# Editing a minibinder against a Solanum transcription cofactor

Target, a transcription cofactor from Solanum: MEMNIDNNTPAPVHSTVQTENENGVDWQEELYQKIKSMKEMYLSDVNNLYEKIASEVQHSLPNDRIEKLKMLKMTLERIMLFLRLNKHDINLVQKEKLPSVEKHISFFLSGKNLHKPTSSPMQG

Starting binder: SLPERFARLHRQLMAAILAGEPDETIRRILRRMARTIRRMRRAGLDTRKQRDIYQMFHNIWVN

In silico complex, binder last:
Amino acid sequence: MEMNIDNNTPAPVHSTVQTENENGVDWQEELYQKIKSMKEMYLSDVNNLYEKIASEVQHSLPNDRIEKLKMLKMTLERIMLFLRLNKHDINLVQKEKLPSVEKHISFFLSGKNLHKPTSSPMQG
Amino acid sequence: SLPERFARLHRQLMAAILAGEPDETIRRILRRMARTIRRMRRAGLDTRKQRDIYQMFHNIWVN
Repeated sequence: MEMNIDNNTPAPVHSTVQTENENGVDWQEELYQKIKSMKEMYLSDVNNLYEKIASEVQHSLPNDRIEKLKMLKMTLERIMLFLRLNKHDINLVQKEKLPSVEKHISFFLSGKNLHKPTSSPMQG
Repeated sequence: SLPERFARLHRQLMAAILAGEPDETIRRILRRMARTIRRMRRAGLDTRKQRDIYQMFHNIWVN
């Protein structure tokens, strides 16, 4: 009576892969649409801020302030990597990161009034 | 209001950082942000977003 396990019949596989009520397609597609919406809303501003900070880091001598700017730069890089994910990159790890990425975007943009270039010095 | 005041302080913080202002200037803005958060709490407002913003910059600029 031992067993041969007749597990050739598919065990209830759907319960292991799709722990959600929906198929994996629904949660993965839902997350992708959320990321795409966030990308449309924020990526341009995040990238502009990244470029400003990266320029400061590049044009300054090393010092304590530059080390702080490098920490901000790294956070912005991580945001941009997440916002550029394609659908096939989406997995449960990325799903768990979504709230953190939203929070990190708010670190830079929630007070948003990024300064525009001004030509005041050329006022003649 | 208090949320608008926090938003203005946040913009001032970002401008000061990008302009290379001294760390003491940055820390002064952070102290004003913290006071604004305390006032928001006393007024019954949700402060979680403001506290997360403050904490991130505080961790970087205040050892």

All structures and binding outcomes here are computed predictions, and none has been measured.

## Trial 1: p.Ile53Val and p.Phe57Trp

With p.Ile53Val and p.Phe57Trp, predicted affinity falls sharply below that of the parent, the best design so far. In the parent's third helix, Ile53 and Phe57 both rest on target Phe107, and Phe57 also meets target Leu72. The variant has no reliable pose, so contacts cannot explain the loss.

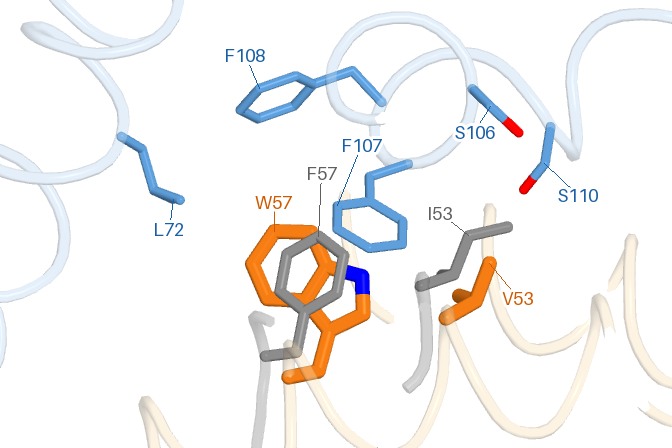
Binder edits p.Phe57Trp and p.Ile53Val near target Leu72 and Phe107, with old side chains gray, new ones orange and target residues blue. In every panel, a dashed line is a polar contact in that particular model; the discussion ignores those that don't recur across predictions.

## Trial 2: p.Ala15Leu and p.Phe57Tyr

Computationally, the binder carrying p.Ala15Leu and p.Phe57Tyr binds far less favorably than the parent. Binder Ala15, in helix 1, has no persistent target contact, while the tyrosine adds a hydroxyl to an interface ring. The modelled pose is uncertain, and neither edit can be blamed alone.

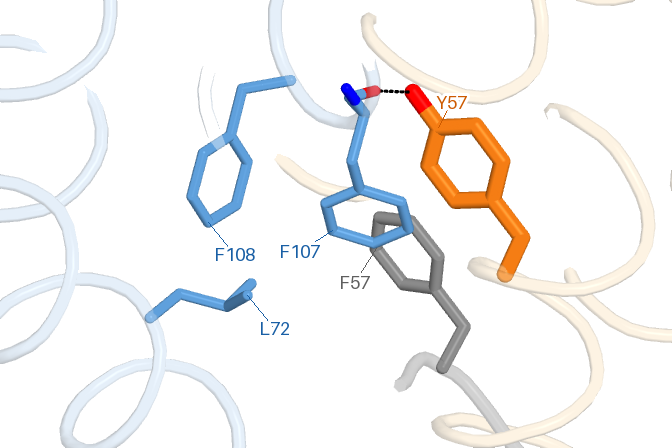
Binder p.Phe57Tyr near target Leu72, Phe107 and Phe108.

## Trial 3: p.Leu18Glu and p.Glu21Tyr

Predicted affinity after p.Leu18Glu and p.Glu21Tyr stands far below the parent's. Binder Leu18, in helix 1, lies against target Leu49, Lys52 and Ile53. Glutamate keeps the leucine contact and forms a salt bridge with the lysine, but loses the isoleucine. Binder loop position 21 only grazes target Arg65 either way, so charge on a largely hydrophobic patch is the likelier cause.

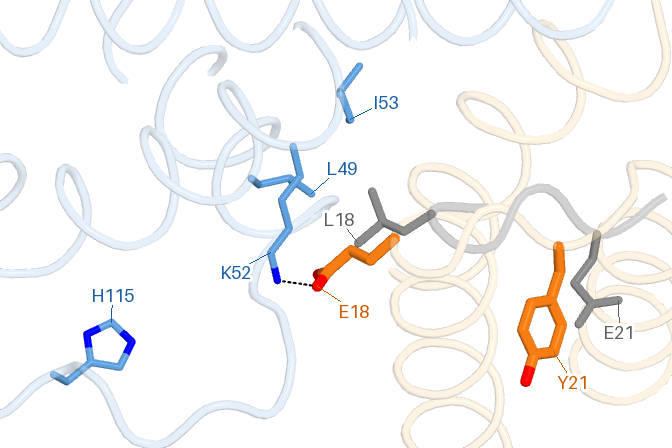
Binder p.Leu18Glu and p.Glu21Tyr with target Leu49, Lys52 and Ile53.

## Trial 4: p.Asp52Met and p.Met56Val

After p.Asp52Met and p.Met56Val, expected affinity is greatly reduced. In the parent's third helix, Asp52 meets target Lys103, and Met56 reaches target Leu72 and Phe107. Valine may be too short for that reach, though no dependable pose emerges to test the idea.

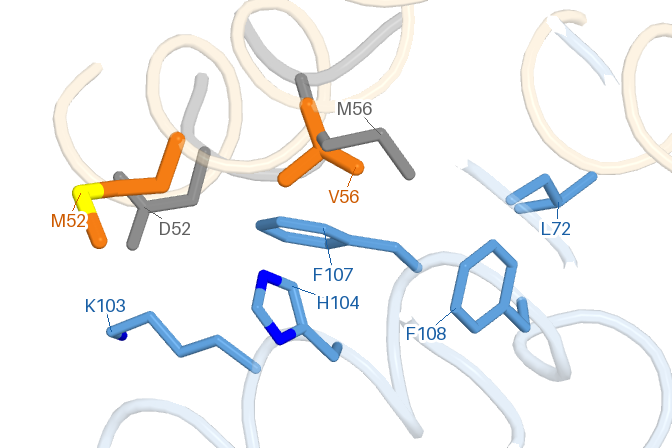
Binder p.Met56Val and p.Asp52Met near target Leu72, Lys103 and Phe107.

## Trial 5: p.Lys49Arg and p.Met56Trp

The variant with p.Lys49Arg and p.Met56Trp gains predicted affinity and becomes the parent. Binder Trp56 keeps methionine's contacts with target Leu72 and Phe107 and adds Thr75 and Phe108. Binder position 49, also in helix 3, goes from brushing target Ser110 to having no stable contact.

The broad ring probably drives the gain by covering more hydrophobic surface, although it is not tested alone. The gain comes despite binder His10 losing its hydrogen bond to target Ser110 and binder Ile60 leaving target Leu72.

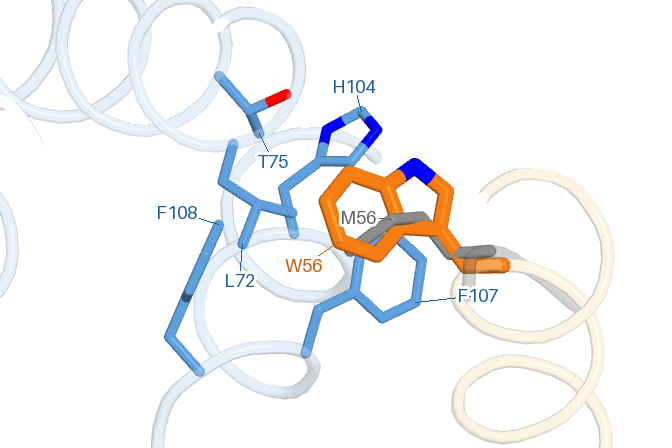
Binder p.Met56Trp with target Leu72, Thr75, Phe107 and Phe108.

## Trial 6: p.His10Gln and p.Phe57Tyr

Computationally, the binder carrying p.His10Gln and p.Phe57Tyr binds more favorably than the parent, and both edits are carried forward. In binder helix 1, Gln10 keeps histidine's hydrogen bond to the target Phe107 backbone and adds one to the Ser106 backbone, while giving up packing against Phe107. Binder Tyr57 retains its ring contact with target Phe107 and also hydrogen-bonds to that residue's backbone. Binder Arg11 gains a bond to target Ser110.

These polar groups plausibly satisfy exposed backbone near the end of a target helix. Tyrosine's poor showing in trial 2 may therefore reflect p.Ala15Leu or the different parent.

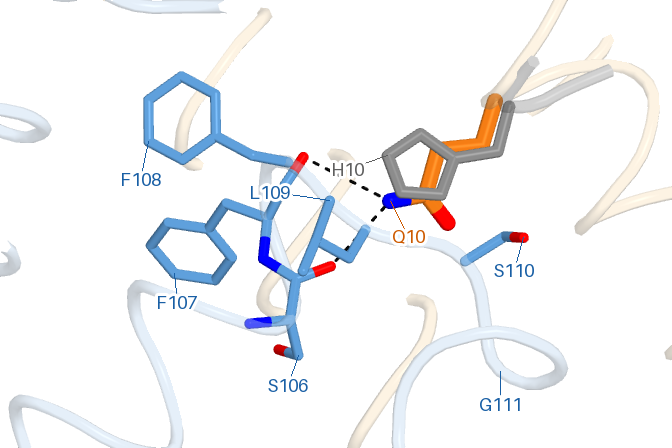
Binder p.His10Gln with target Ser106, Phe107 and Ser110.

## Trial 7: p.Gly20Lys and p.Asp52Ile

Predicted affinity after p.Gly20Lys and p.Asp52Ile stands about level with the parent's, and neither edit is kept. Binder loop residue Gly20 only skims target Arg65, whereas lysine lies against it and pairs with target Glu56. Binder Ile52 gives up aspartate's salt bridge to target Lys103 but still touches it and adds Phe107. Gains and losses may cancel, or both sites may matter little.

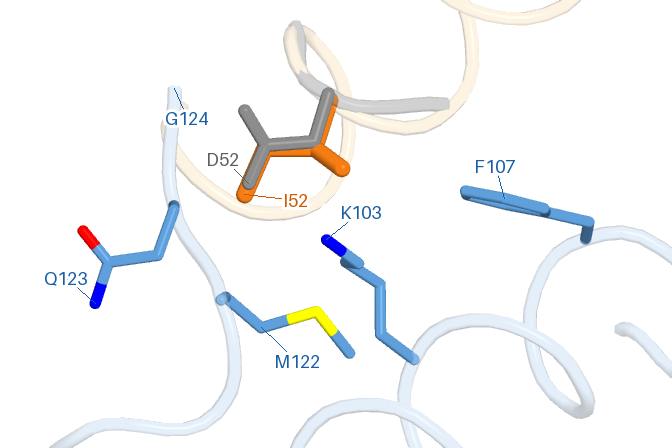
Binder p.Asp52Ile with target Lys103 and Phe107.

## Trial 8: p.Tyr57Glu and p.Ile60Leu

After p.Tyr57Glu and p.Ile60Leu, modelled affinity is greatly reduced. Binder Glu57 loses both the packing and the hydrogen bond to target Phe107. In helix 3, binder Leu60 trades packing on target Lys68 and Met71 for Leu72, and bonds to Lys68 through its own backbone. Binder Met14 also leaves target Phe108. Replacing an aromatic ring with a charge probably contributes to the loss.

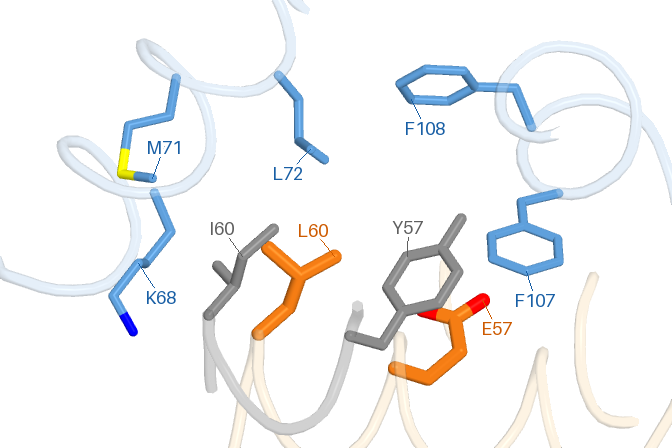
Binder p.Ile60Leu and p.Tyr57Glu with target Lys68, Met71, Leu72 and Phe107.

## Trial 9: p.Arg11Lys and p.Ile53Leu

The variant with p.Arg11Lys and p.Ile53Leu has lower predicted affinity. Binder Lys11 touches target Ser110 without arginine's hydrogen bond, while binder Leu53 still meets target Phe107 and binder Trp56 adds target His104. The missing bond or leucine's different shape could contribute, but the contacts do not settle the cause.

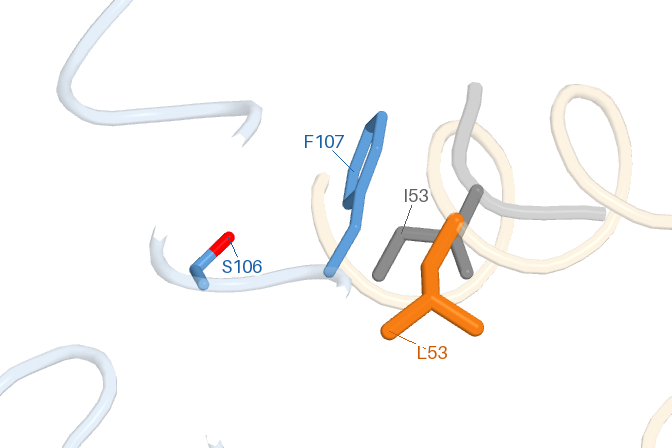
Binder p.Ile53Leu with target Ser106 and Phe107.

## Trial 10: p.Ile53Val and p.Trp56Phe

Computationally, the binder carrying p.Ile53Val and p.Trp56Phe binds comparably to the parent, which stays in place. Binder Val53 still meets target Phe107, and binder Phe56 preserves tryptophan's contacts with target Leu72, Thr75, Phe107 and Phe108. A smaller aromatic ring appears sufficient. The bond from binder Arg11 to target Ser110 disappears here too, suggesting that it is dispensable. Valine's acceptance also points toward Trp57 as the difficulty in trial 1, though the parents differ.

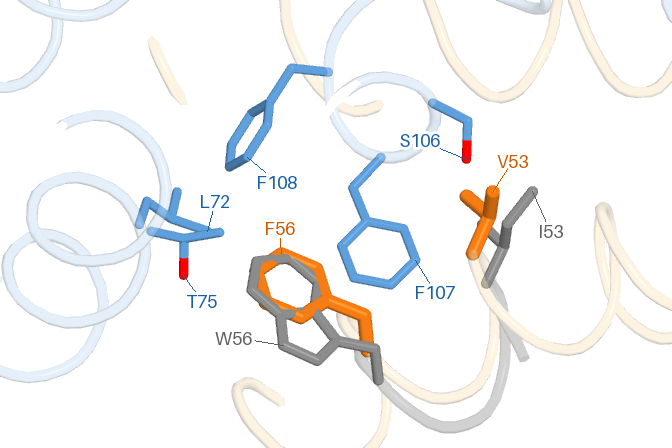
Binder p.Trp56Phe and p.Ile53Val with target Leu72, Thr75, Phe107 and Phe108.

## Trial 11: p.Tyr57Val and p.Ile60Leu

Predicted affinity after p.Tyr57Val and p.Ile60Leu stands far below the parent's. Binder Val57 touches target Phe107 but cannot supply tyrosine's hydrogen bond, and binder Leu60 exchanges target Lys68 for Leu72. The pose shifts, breaking binder Gln10's bond to the target Phe107 backbone and binder Asp23's salt bridge to target Lys68. Hydrophobicity alone may be insufficient at position 57, but Leu60, shared with trial 8, is also suspect.

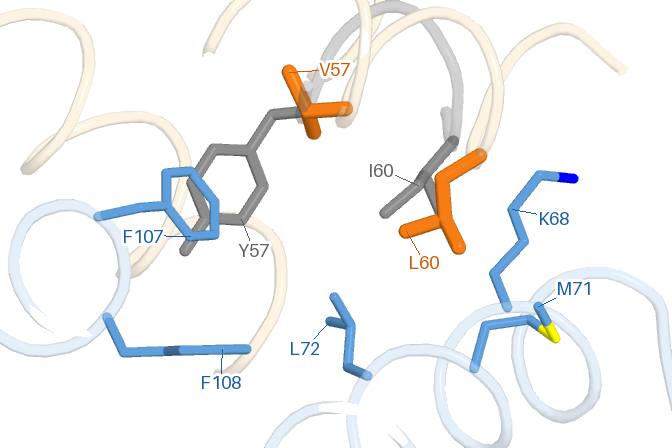
Binder p.Ile60Leu and p.Tyr57Val with target Lys68, Met71, Leu72 and Phe107.

## Trial 12: p.Leu18Thr and p.Ile60Val

After p.Leu18Thr and p.Ile60Val, expected affinity is reduced. Binder Thr18 keeps target Lys52 but loses target Ile53, as glutamate did. Binder Val60 keeps target Lys68 but loses Met71. Both shorter side chains seem to leave hydrophobic surface uncovered.

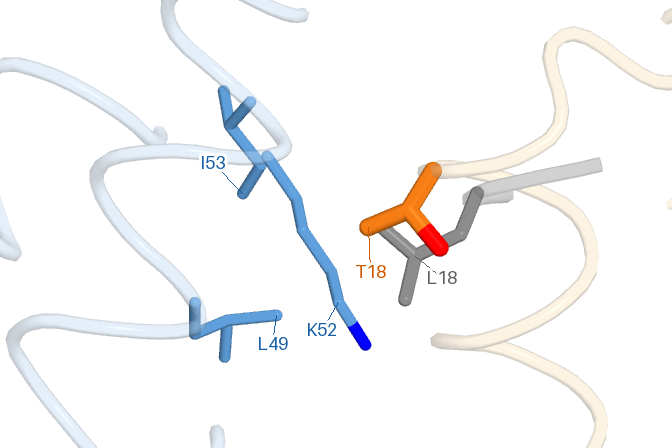
Binder p.Leu18Thr with target Leu49, Lys52 and Ile53.

## Trial 13: p.Arg49Pro and p.Asp52Asn

The variant with p.Arg49Pro and p.Asp52Asn roughly maintains predicted affinity and is not adopted. Binder Arg49 has only glancing contacts around target Ser106 and Leu114, and proline has no lasting ones. Binder Asn52 stays against target Lys103 without a salt bridge. As in trial 7, that charge pair appears optional.

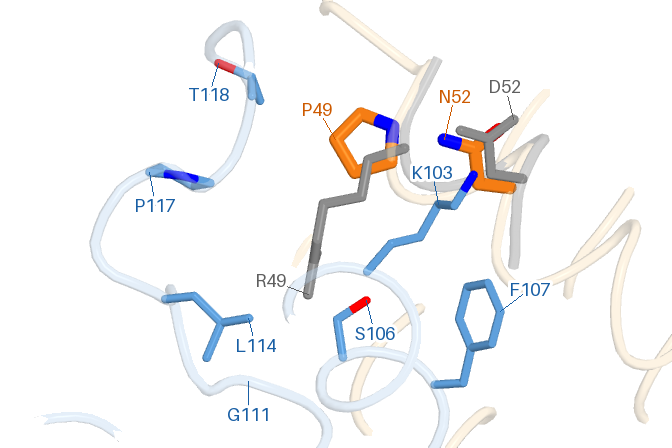
Binder p.Asp52Asn and p.Arg49Pro near target Lys103, Ser106 and Leu114.

## Trial 14: p.Ile17Val and p.Asp23Ser

Computationally, the binder carrying p.Ile17Val and p.Asp23Ser binds less favorably than the parent. In helix 1, binder Val17 keeps its backbone hydrogen bond to target Arg65 but no longer reaches Leu72. In helix 2, binder Ser23 loses aspartate's salt bridge to target Lys68. Together these losses seem to outweigh any relief from removing a negative charge near target Asp64.

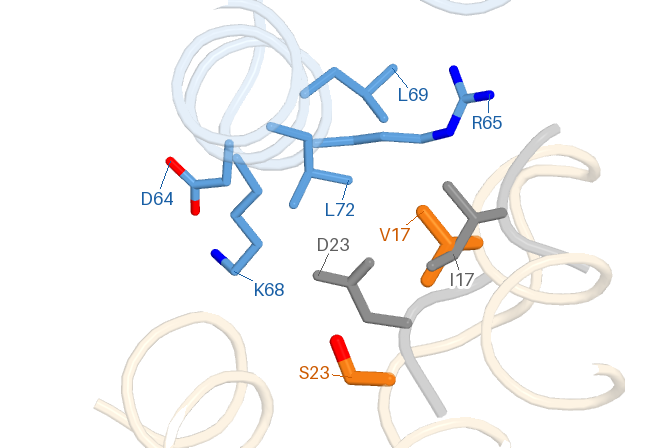
Binder p.Ile17Val and p.Asp23Ser with target Asp64, Arg65, Lys68 and Leu72.

## Trial 15: p.Arg49Tyr and p.Tyr57Lys

Predicted affinity after p.Arg49Tyr and p.Tyr57Lys stands far below the parent's, and no credible pose is found. Binder position 49 is peripheral and has accepted proline, so losing the ring and hydroxyl of binder Tyr57 at target Phe107 is the more plausible cause.

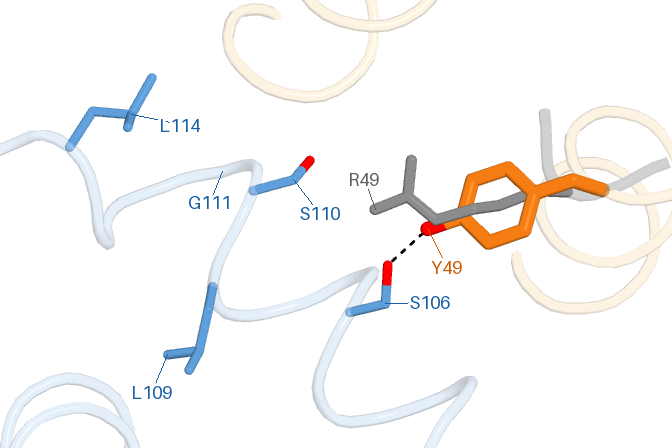
Binder p.Arg49Tyr near target Ser106, Ser110 and Leu114.

## Trial 16: p.Gln10Glu and p.Ile60Gln

After p.Gln10Glu and p.Ile60Gln, expected affinity is greatly reduced. Unlike binder Gln10, charged glutamate cannot donate side-chain hydrogen bonds to the backbone of target Ser106 and Phe107. Binder Gln60 puts a polar group where isoleucine meets target Lys68 and Met71. Either could hurt, but the pose is too uncertain to tell.

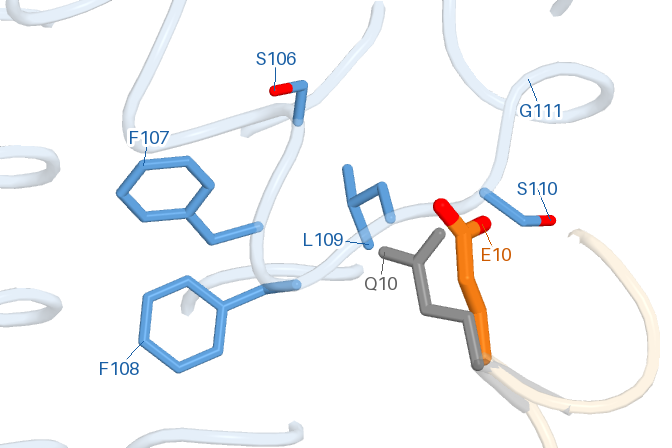
Binder p.Gln10Glu, laid onto the parent's pose, near target Ser106, Phe107 and Ser110.

## The design with p.His10Gln, p.Lys49Arg, p.Met56Trp and p.Phe57Tyr

The best design is the one from trial 6. It is predicted to bind far better than the starting binder, with a confidently modelled interface.

Final binder: SLPERFARLQRQLMAAILAGEPDETIRRILRRMARTIRRMRRAGLDTRRQRDIYQWYHNIWVN

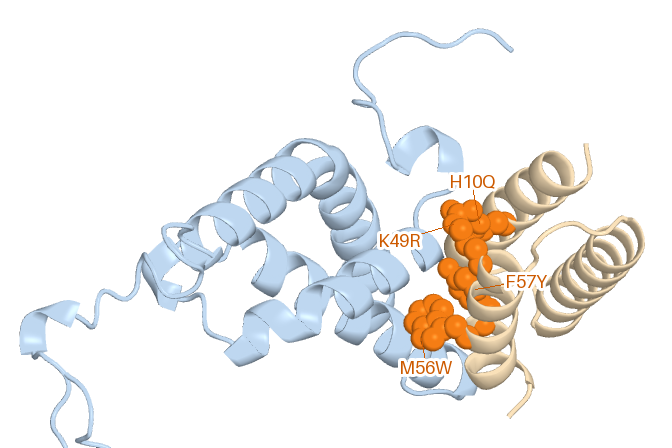
The whole final complex, with the target pale blue, the binder pale orange and side chains that differ from the start as orange spheres.

## What this target wants from a binder

The predictions favor hydrophobic coverage of target Leu72, Phe107 and Phe108. Binder position 56 suits tryptophan or phenylalanine, supported by Met14, Trp61 and isoleucine or valine at 53. Binder Tyr57 and Gln10 add neutral hydrogen bonds to the target backbone at Ser106 and Phe107.

Around this center, the models favor full-sized aliphatic side chains in the binder's Ile17, Leu18 and Ile60, with its Asp23 paired to target Lys68. Binder positions 20, 49 and 52 appear more permissive.

The predictions argue against charge at binder positions 10 and 18, nonaromatic residues at 57, shortened side chains at 17, 18 or 56, and leucine, valine or glutamine at 60. Because every edit comes with a partner, these preferences for single positions remain inferences.